Side chains at the interface of a dehydrogenase minibinder

An arginine stands out at this site, a positive charge among largely nonpolar helical side chains. It belongs to the target, a 3-hydroxyacyl-CoA dehydrogenase family protein from Gammaproteobacteria. The binder is a helical protein of 77 residues.

Target sequence: MRCHSTPGFIVNRVARPYYSEAWRALEEQVAAPEVIDAALRDGAGFPMGPLELTDLIGQDVNFAVTCSVFNAFWQERRFLPSLVQQELVIGGRLGKKSGLGVYDWRAEREAVVGLEAVSDSFSPMKVEKKSDGVTEIDDVLLIETQGETAQALAIRLARPVVVVDKMAGKVVTIAAAAVNPDSTTRKAIYYLQQQGKTVLQIADYPGMLIWRTVAMIINEALDALQKGVASEQDIDTAMRLGVNYPYGPLAWGAQLGWQRILRLLENLQHHYGEERYRPCSLLRQRALLESGYES

Starting binder: SNRKKAMDAVDEMLAMVDEFMKNDHTEDEYYQMMDEVEAVKDAAVDELKDISDGLVYYLKNVHNEFIYYLKVKLAER

The two are predicted to dock like this:
Amino acid sequence: MRCHSTPGFIVNRVARPYYSEAWRALEEQVAAPEVIDAALRDGAGFPMGPLELTDLIGQDVNFAVTCSVFNAFWQERRFLPSLVQQELVIGGRLGKKSGLGVYDWRAEREAVVGLEAVSDSFSPMKVEKKSDGVTEIDDVLLIETQGETAQALAIRLARPVVVVDKMAGKVVTIAAAAVNPDSTTRKAIYYLQQQGKTVLQIADYPGMLIWRTVAMIINEALDALQKGVASEQDIDTAMRLGVNYPYGPLAWGAQLGWQRILRLLENLQHHYGEERYRPCSLLRQRALLESGYES
Amino acid sequence: SNRKKAMDAVDEMLAMVDEFMKNDHTEDEYYQMMDEVEAVKDAAVDELKDISDGLVYYLKNVHNEFIYYLKVKLAER
């Protein structure tokens, strides 16, 4: 008997944003492919970055699976295949098996190196942790992303802003507001380097790389749960056992907080004006329950 | 090395699928190929499951994509 089980279908659906958000970052020229992959691998602890993974699978194979998911959901926009990936497939740039994909597999690749140590003398600095995810360093605000660009934050707050992605681990990714004085951005980088961080810098991007991808994975898991595709335990088990995630996405969402995930997705949807980032109804319901009567 | 074991298994799965796709096949032959690809993944995972979560992640993701690719091609035939 053949078992093409619910776990395999759940895995394909719920993991799809891992690839699709990386393609979008590449399409929007946020960073070089190796920087995108390094941010997710070394900043979030994924064992392999999404773009390298598609080269090892084969761009033709990964694209065909993406198209299949897209068609199975009657061309639901959140599953829209990448035109950049399609161009690779049409051009025969299929990845490792063809020698060339996103990466050139015929050549040695250089390791991604973080920003050079800032040479400026910024000590002493006045550092104050303001609220969850916000640190004030003299005149610059270092803000963990909630889905707004650094530039939008800087204009609204009338302050220089550097946005940071997930802060855990040794590698951290930042984006600076275009309005920042250069020395002010360097000060934020210096602060992070003094804490032992390897700093990667990307173009200003709403939701950055890690939190944006994680929020989309969690939103898809919640949509599957709400529509009765599988139980909460079965969805999380499928992701842990099927593709070896360190956490089930629903357990991870509960730990991060539903309001935080909702806020990030609403900010992405506002920025783009696209259905792709629409929070599912269950996420909204859980965020309201989390607020209780005191919000 | 443990990384080489994982890469060799992925290369084997890829070679199996690429060779399979050079010819037309019956539905039963598709399911047999899916079973054979899974056996390669399972053997590698068994060797690595107590050693490296990262290499198991790699093996499972690649296998999952190959299985769904075969399902897509089966449906298209």
């Amino acid at each position: 008997m053949r078992c093409h089980s619910t776990p395999g279908f759940i895995v394909n659906r719920v993991a799809r944003p891992y690839y699709s958000e990386a393609w979008r970052a590449l399409e929007e020229q946020v960073a070089a492919p190796e920087v995108i992959d390094a941010a997710l691998r070394d900043g979030a602890g994924f064992p392999m970055g999404p773009l390298e993974l598609t080269d090892l699978i084969g761009q033709d194979v990964n694209f065909a699976v993406t198209c299949s998911v897209f068609n199975a959901f009657w061309q639901e926009r959140r599953f829209l295949p990448s035109l950049v990936q399609q161009e690779l497939v049409i051009g025969g740039r299929l990845g490792k098996k063809s020698g060339l994909g996103v990466y050139d597999w015929r050549a040695e690749r250089e390791a991604v190196v973080g920003l050079e140590a800032v040479s400026d003398s910024f000590s002493p600095m006045k550092v104050e942790k303001k609220s969850d995810g916000v640190t004030e360093i003299d005149d610059v605000l270092l803000i963990e992303t909630q889905g707004e660009t650094a530039q939008a934050l800087a204009i609204r707050l009338a302050r220089p802003v550097v946005v940071v992605d997930k802060m855990a681990g040794k590698v951290v990714t930042i984006a600076a507001a275009a309005v920042n004085p250069d020395s002010t951005t360097r000060k934020a980088i210096y602060y992070l380097q003094q804490q032992g961080k390897t700093v990667l810098q990307i173009a200003d991007y709403p939701g950055m790389l890690i939190w944006r991808t994680v929020a989309m994975i969690i939103n898809e898991a919640l949509d599957a749960l709400q529509k009765g595709v599988a139980s909460e335990q079965d969805i999380d088990t499928a992701m842990r056992l099927g593709v070896n995630y360190p956490y089930g996405p629903l357990a991870w969402g509960a730990q991060l907080g539903w309001q935080r995930i909702l806020r990030l997705l609403e900010n992405l949807q506002h920025h783009y004006g696209e259905e792709r980032y629409r929070p599912c109804s269950l996420l909204r319901q859980r965020a309201l329950l989390e607020s209780g009567y005191e919000s | 090395s443990n990384r080489k074991k994982a890469m060799d298994a992925v290369d084997e799965m890829l070679a199996m699928v690429d060779e399979f796709m050079k010819n037309d096949h019956t539905e039963d032959e598709y399911y047999q190929m899916m079973d054979e690809v899974e056996a390669v993944k399972d053997a590698a995972v068994d060797e690595l499951k107590d050693i490296s979560d990262g290499l198991v992640y790699y093996l499972k993701n690649v296998h999952n994509e190959f299985i769904y690719y075969l399902k897509v091609k089966l449906a298209e035939r």

The binder's third helix supplies most of the interface, while its first helix reaches target Lys96 and Lys97. Each step makes one substitution in the parent, the best design so far. All structures and binding effects here come from calculation, and only experiments could confirm them.

Q: Binder Gln32, on the second helix, has no lasting contact with the target. What does Gln32Tyr do?

A: Predicted affinity is about the same, and the parent stays. Binder Phe66 picks up target Ile57, but the tyrosine itself finds no partner, which probably explains the indifference.

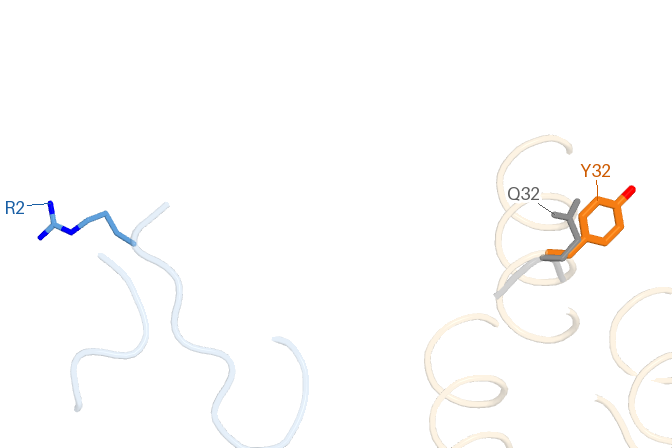
Gln32Tyr near target Arg2, with the old side chain gray, the new one orange and target residues blue. Only one of the repeated predictions is pictured each time, with dashes for its possible hydrogen bonds; the text goes by what most predictions agree on, which may be fewer bonds.

Q: Binder Lys71, on the third helix, also lacks a steady target partner. What happens with Lys71Ser?

A: Predicted affinity falls sharply, so lysine stays. Serine does not engage the target either, and the contacts do not explain the loss.

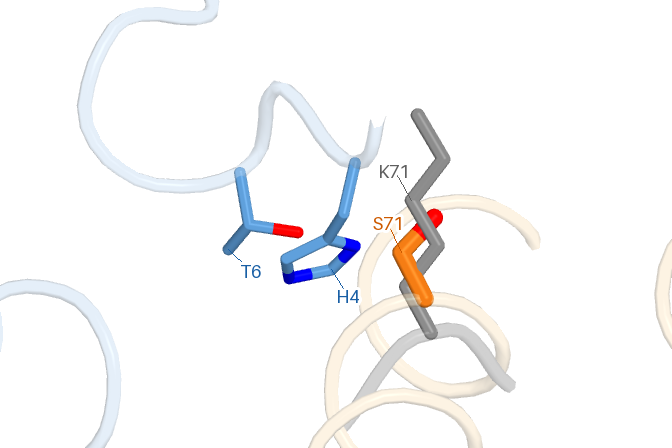
Lys71Ser with target His4 and Thr6.

Q: Binder Asp11, on the first helix, forms a salt bridge with target Lys96. How does Asp11Tyr fare?

A: It is predicted to weaken binding and is set aside. Tyrosine rests against Lys96, but that packing seems a poor exchange for a pair of opposite charges.

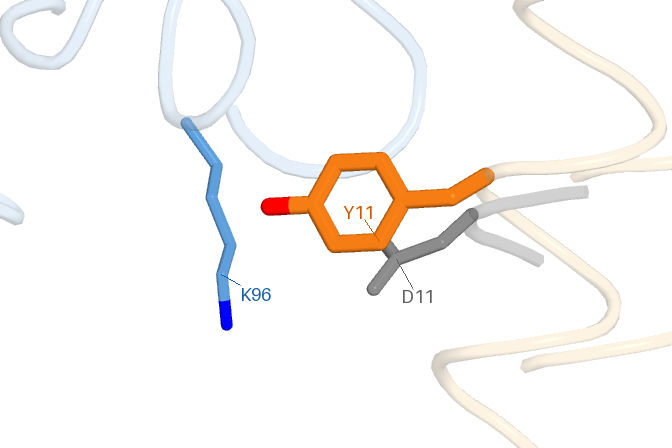
Asp11Tyr beside target Lys96.

Q: Binder Asp53, on the third helix, hydrogen bonds through its backbone to target Asn244, in a loop. What is the effect of Asp53His?

A: Predicted affinity changes little, and aspartate is kept. Histidine preserves the backbone bond, packs against Asn244 and adds hydrogen bonds to that residue's backbone and side chain. These may merely replace bonds to water, leaving little net gain.

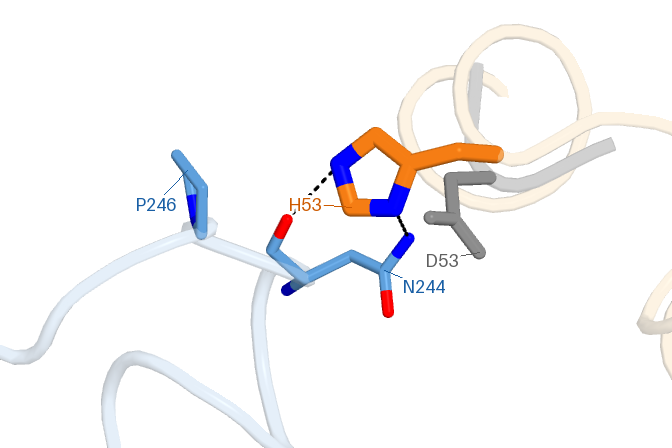
Asp53His with target Asn244 and Pro246.

Q: Binder Leu14, on the first helix, only grazes target Leu56, Ile57 and Lys97. What follows from Leu14Val?

A: Predicted affinity rises, and this variant becomes the parent. Valine packs against target Lys97, as binder Asp18 now does. Binder Met7 gains target Leu56, and target Leu53 trades binder Asn61 for Tyr58. The smaller side chain may let its neighbors settle more closely.

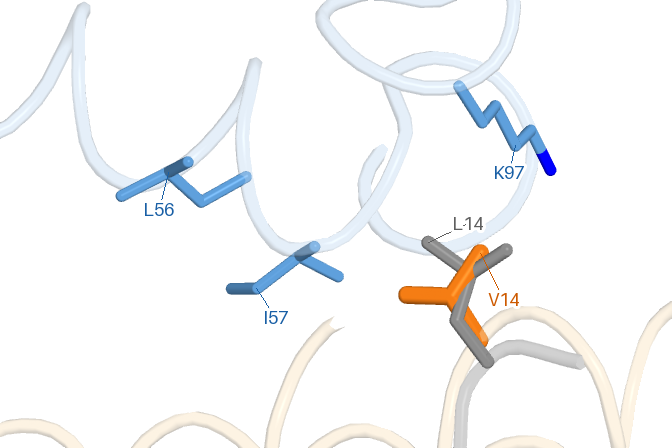
Leu14Val with target Leu56, Ile57 and Lys97.

Q: In this parent, Val56 of the third helix lies against target Asn244. What does Val56Leu change?

A: Predicted binding hardly moves, and valine stays. Leucine meets the same asparagine, while binder Val62 loses target Ile57. The extra carbon apparently adds nothing useful.

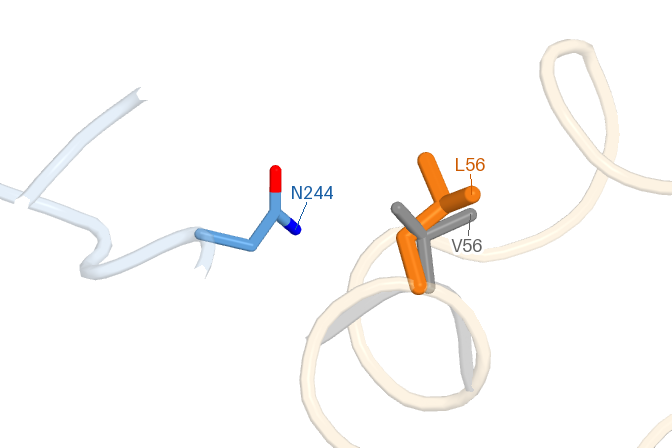
Val56Leu beside target Asn244.

Q: Binder Arg3, early in the first helix, makes a salt bridge with target Glu52. What about Arg3Pro?

A: Predicted affinity holds level, and the parent is retained. Proline loses the bridge, and a few third-helix contacts shift. The bridge may contribute little, and proline is often tolerated in a helix's first turn.

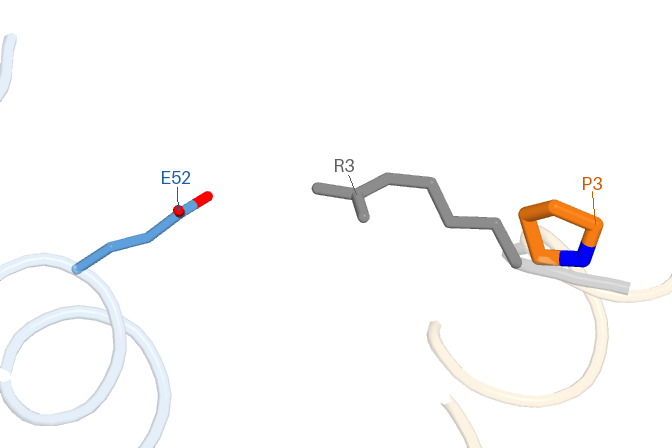
Arg3Pro with target Glu52.

Q: Binder Tyr69, on the third helix, covers target Val61 and Ala64. How does Tyr69Arg compare?

A: It is predicted to weaken binding greatly and is dropped. Arginine merely brushes target Val65, and among other shifts, binder Asp11 loses its bridge to target Lys96. A flexible, charged side chain probably suits this nonpolar patch less than a ring does.

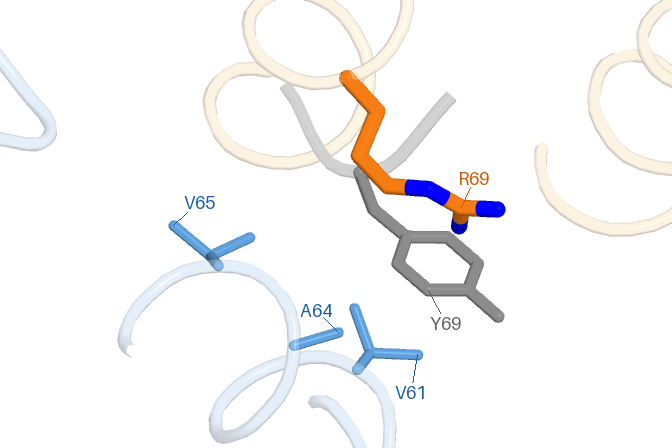
Tyr69Arg with target Val61, Ala64 and Val65.

Q: Binder Asp18, on the first helix, forms a salt bridge with target Lys97 but sits near the like charge of target Asp60. What does Asp18Tyr bring?

A: Predicted affinity falls, so aspartate remains. Tyrosine hydrogen bonds to both target residues and still packs against the lysine, while binder Val62 loses target Ile57. The salt bridge seems worth more than the new bonds and the relief from repulsion.

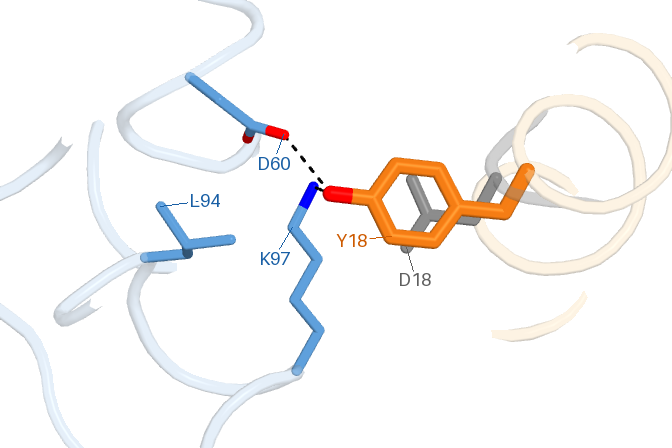
Asp18Tyr with target Asp60, Leu94 and Lys97.

Q: Binder Glu65, on the third helix, pairs with the target's Arg16, hydrogen bonds to its Asn62 and touches its Ile57 and Val65. What comes of Glu65Arg?

A: Predicted affinity drops steeply, and the parent stands. Arginine hydrogen bonds to target Asn12 and Tyr19 but brings a positive charge close to Arg16. Turning attraction into repulsion is the likely cost.

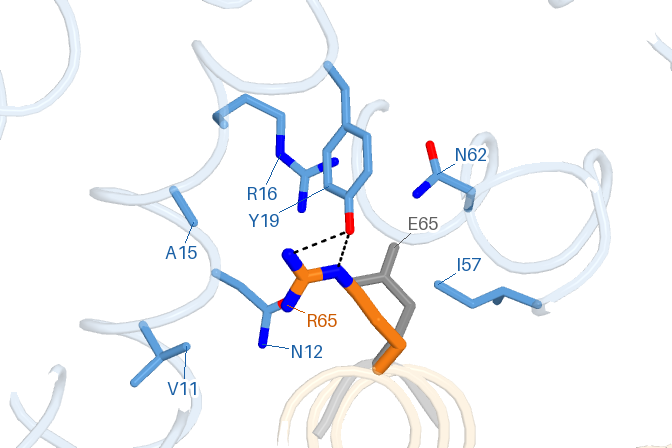
Glu65Arg among target residues including Asn12, Arg16, Tyr19, Ile57 and Asn62.

Q: Back on the first helix, binder Val14 leans on target Lys97. What does Val14Asp do?

A: A large fall in predicted affinity leaves valine in place. The new aspartate forms a salt bridge with Lys97, but binder Asp18 loses its own. The two acids may compete for one lysine, and a charge may sit poorly near target Leu56 and Ile57.

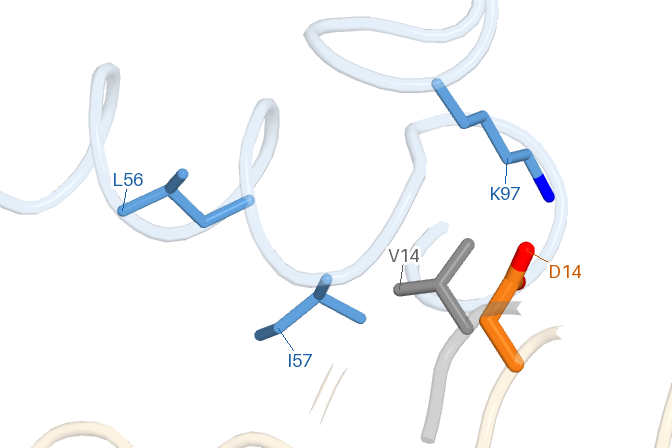
Val14Asp with target Leu56, Ile57 and Lys97.

Q: Binder Tyr57, on the third helix, lies against target loop residues Pro47, Asn244 and Tyr245. How does Tyr57Trp fare?

A: It is predicted to strengthen binding and becomes the parent. On the target, tryptophan keeps Pro47 and Asn244, gives up Tyr245 and reaches Tyr18 and Leu53. Its larger ring system probably fills this mostly nonpolar space better.

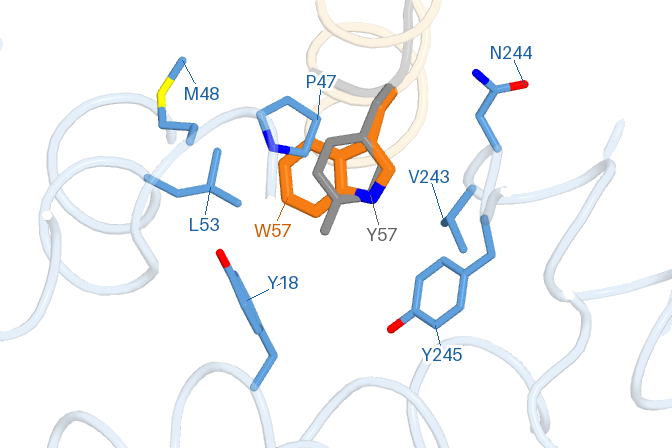
Tyr57Trp among target residues including Tyr18, Pro47, Leu53, Asn244 and Tyr245.

Q: Binder Tyr68, on the same helix, touches target Phe9, Asn12 and Val65. What follows from Tyr68Ala?

A: Predicted affinity is essentially unchanged, and tyrosine is kept. Alanine retains only Val65, and binder Val72 loses target Ser68. The ring's contacts appear to contribute little overall, or alanine's preference for helices may offset their loss.

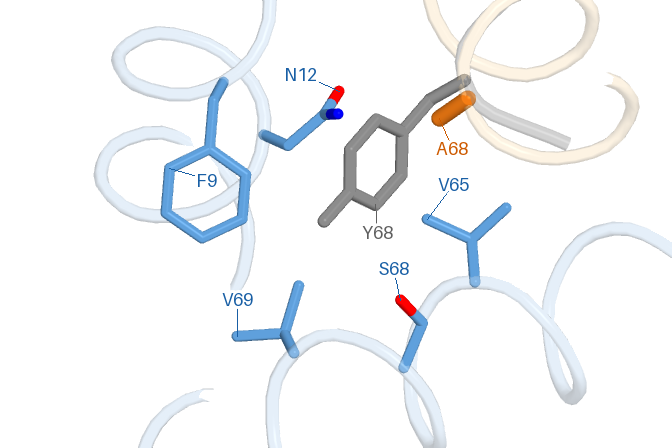
Tyr68Ala with target Phe9, Asn12, Val65, Ser68 and Val69.

Q: Binder Met7, on the first helix, now only skims target Leu56 and Lys96. What does Met7Tyr do?

A: Predicted binding is similar, so the parent stays. Tyrosine packs against target Met48 and Leu56, and the contacts do not reveal why this brings no gain.

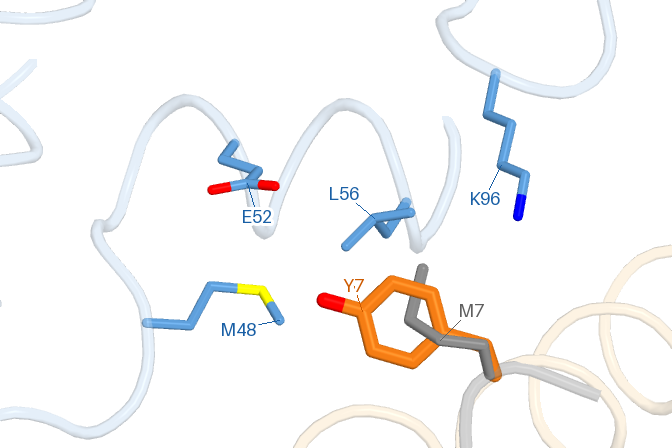
Met7Tyr with target Met48, Glu52, Leu56 and Lys96.

The best design carries Leu14Val and Tyr57Trp and is predicted to bind far more strongly than the start.

Final binder: SNRKKAMDAVDEMVAMVDEFMKNDHTEDEYYQMMDEVEAVKDAAVDELKDISDGLVWYLKNVHNEFIYYLKVKLAER

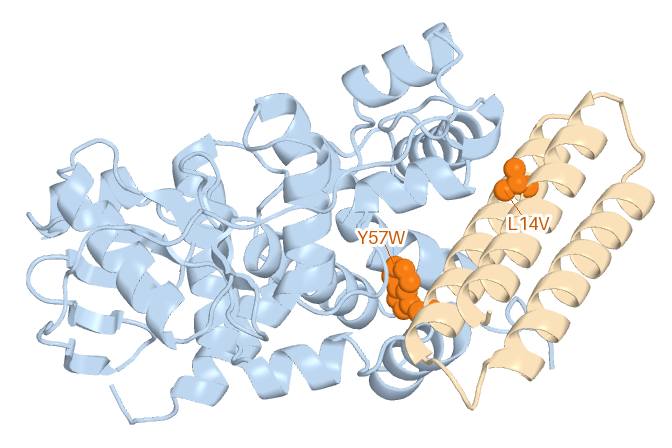
The final complex, with the target pale blue, the binder pale orange and the substituted side chains, Val14 and Trp57, as orange spheres.

The predictions favor a binder whose third helix offers tryptophan at 57 to target Tyr18, Pro47 and Leu53, glutamate at 65 to target Arg16, and tyrosine at 69 to target Val61 and Ala64. On the first helix, they favor aspartates at 11 and 18 for target Lys96 and Lys97, with a compact nonpolar residue at 14. Binder positions 3, 7, 32, 53, 56 and 68 tolerate the substitutions tried.

The predictions argue against arginine at binder position 65 or 69, an acid at 14, tyrosine in place of either lysine-pairing aspartate and, for unclear reasons, serine at 71.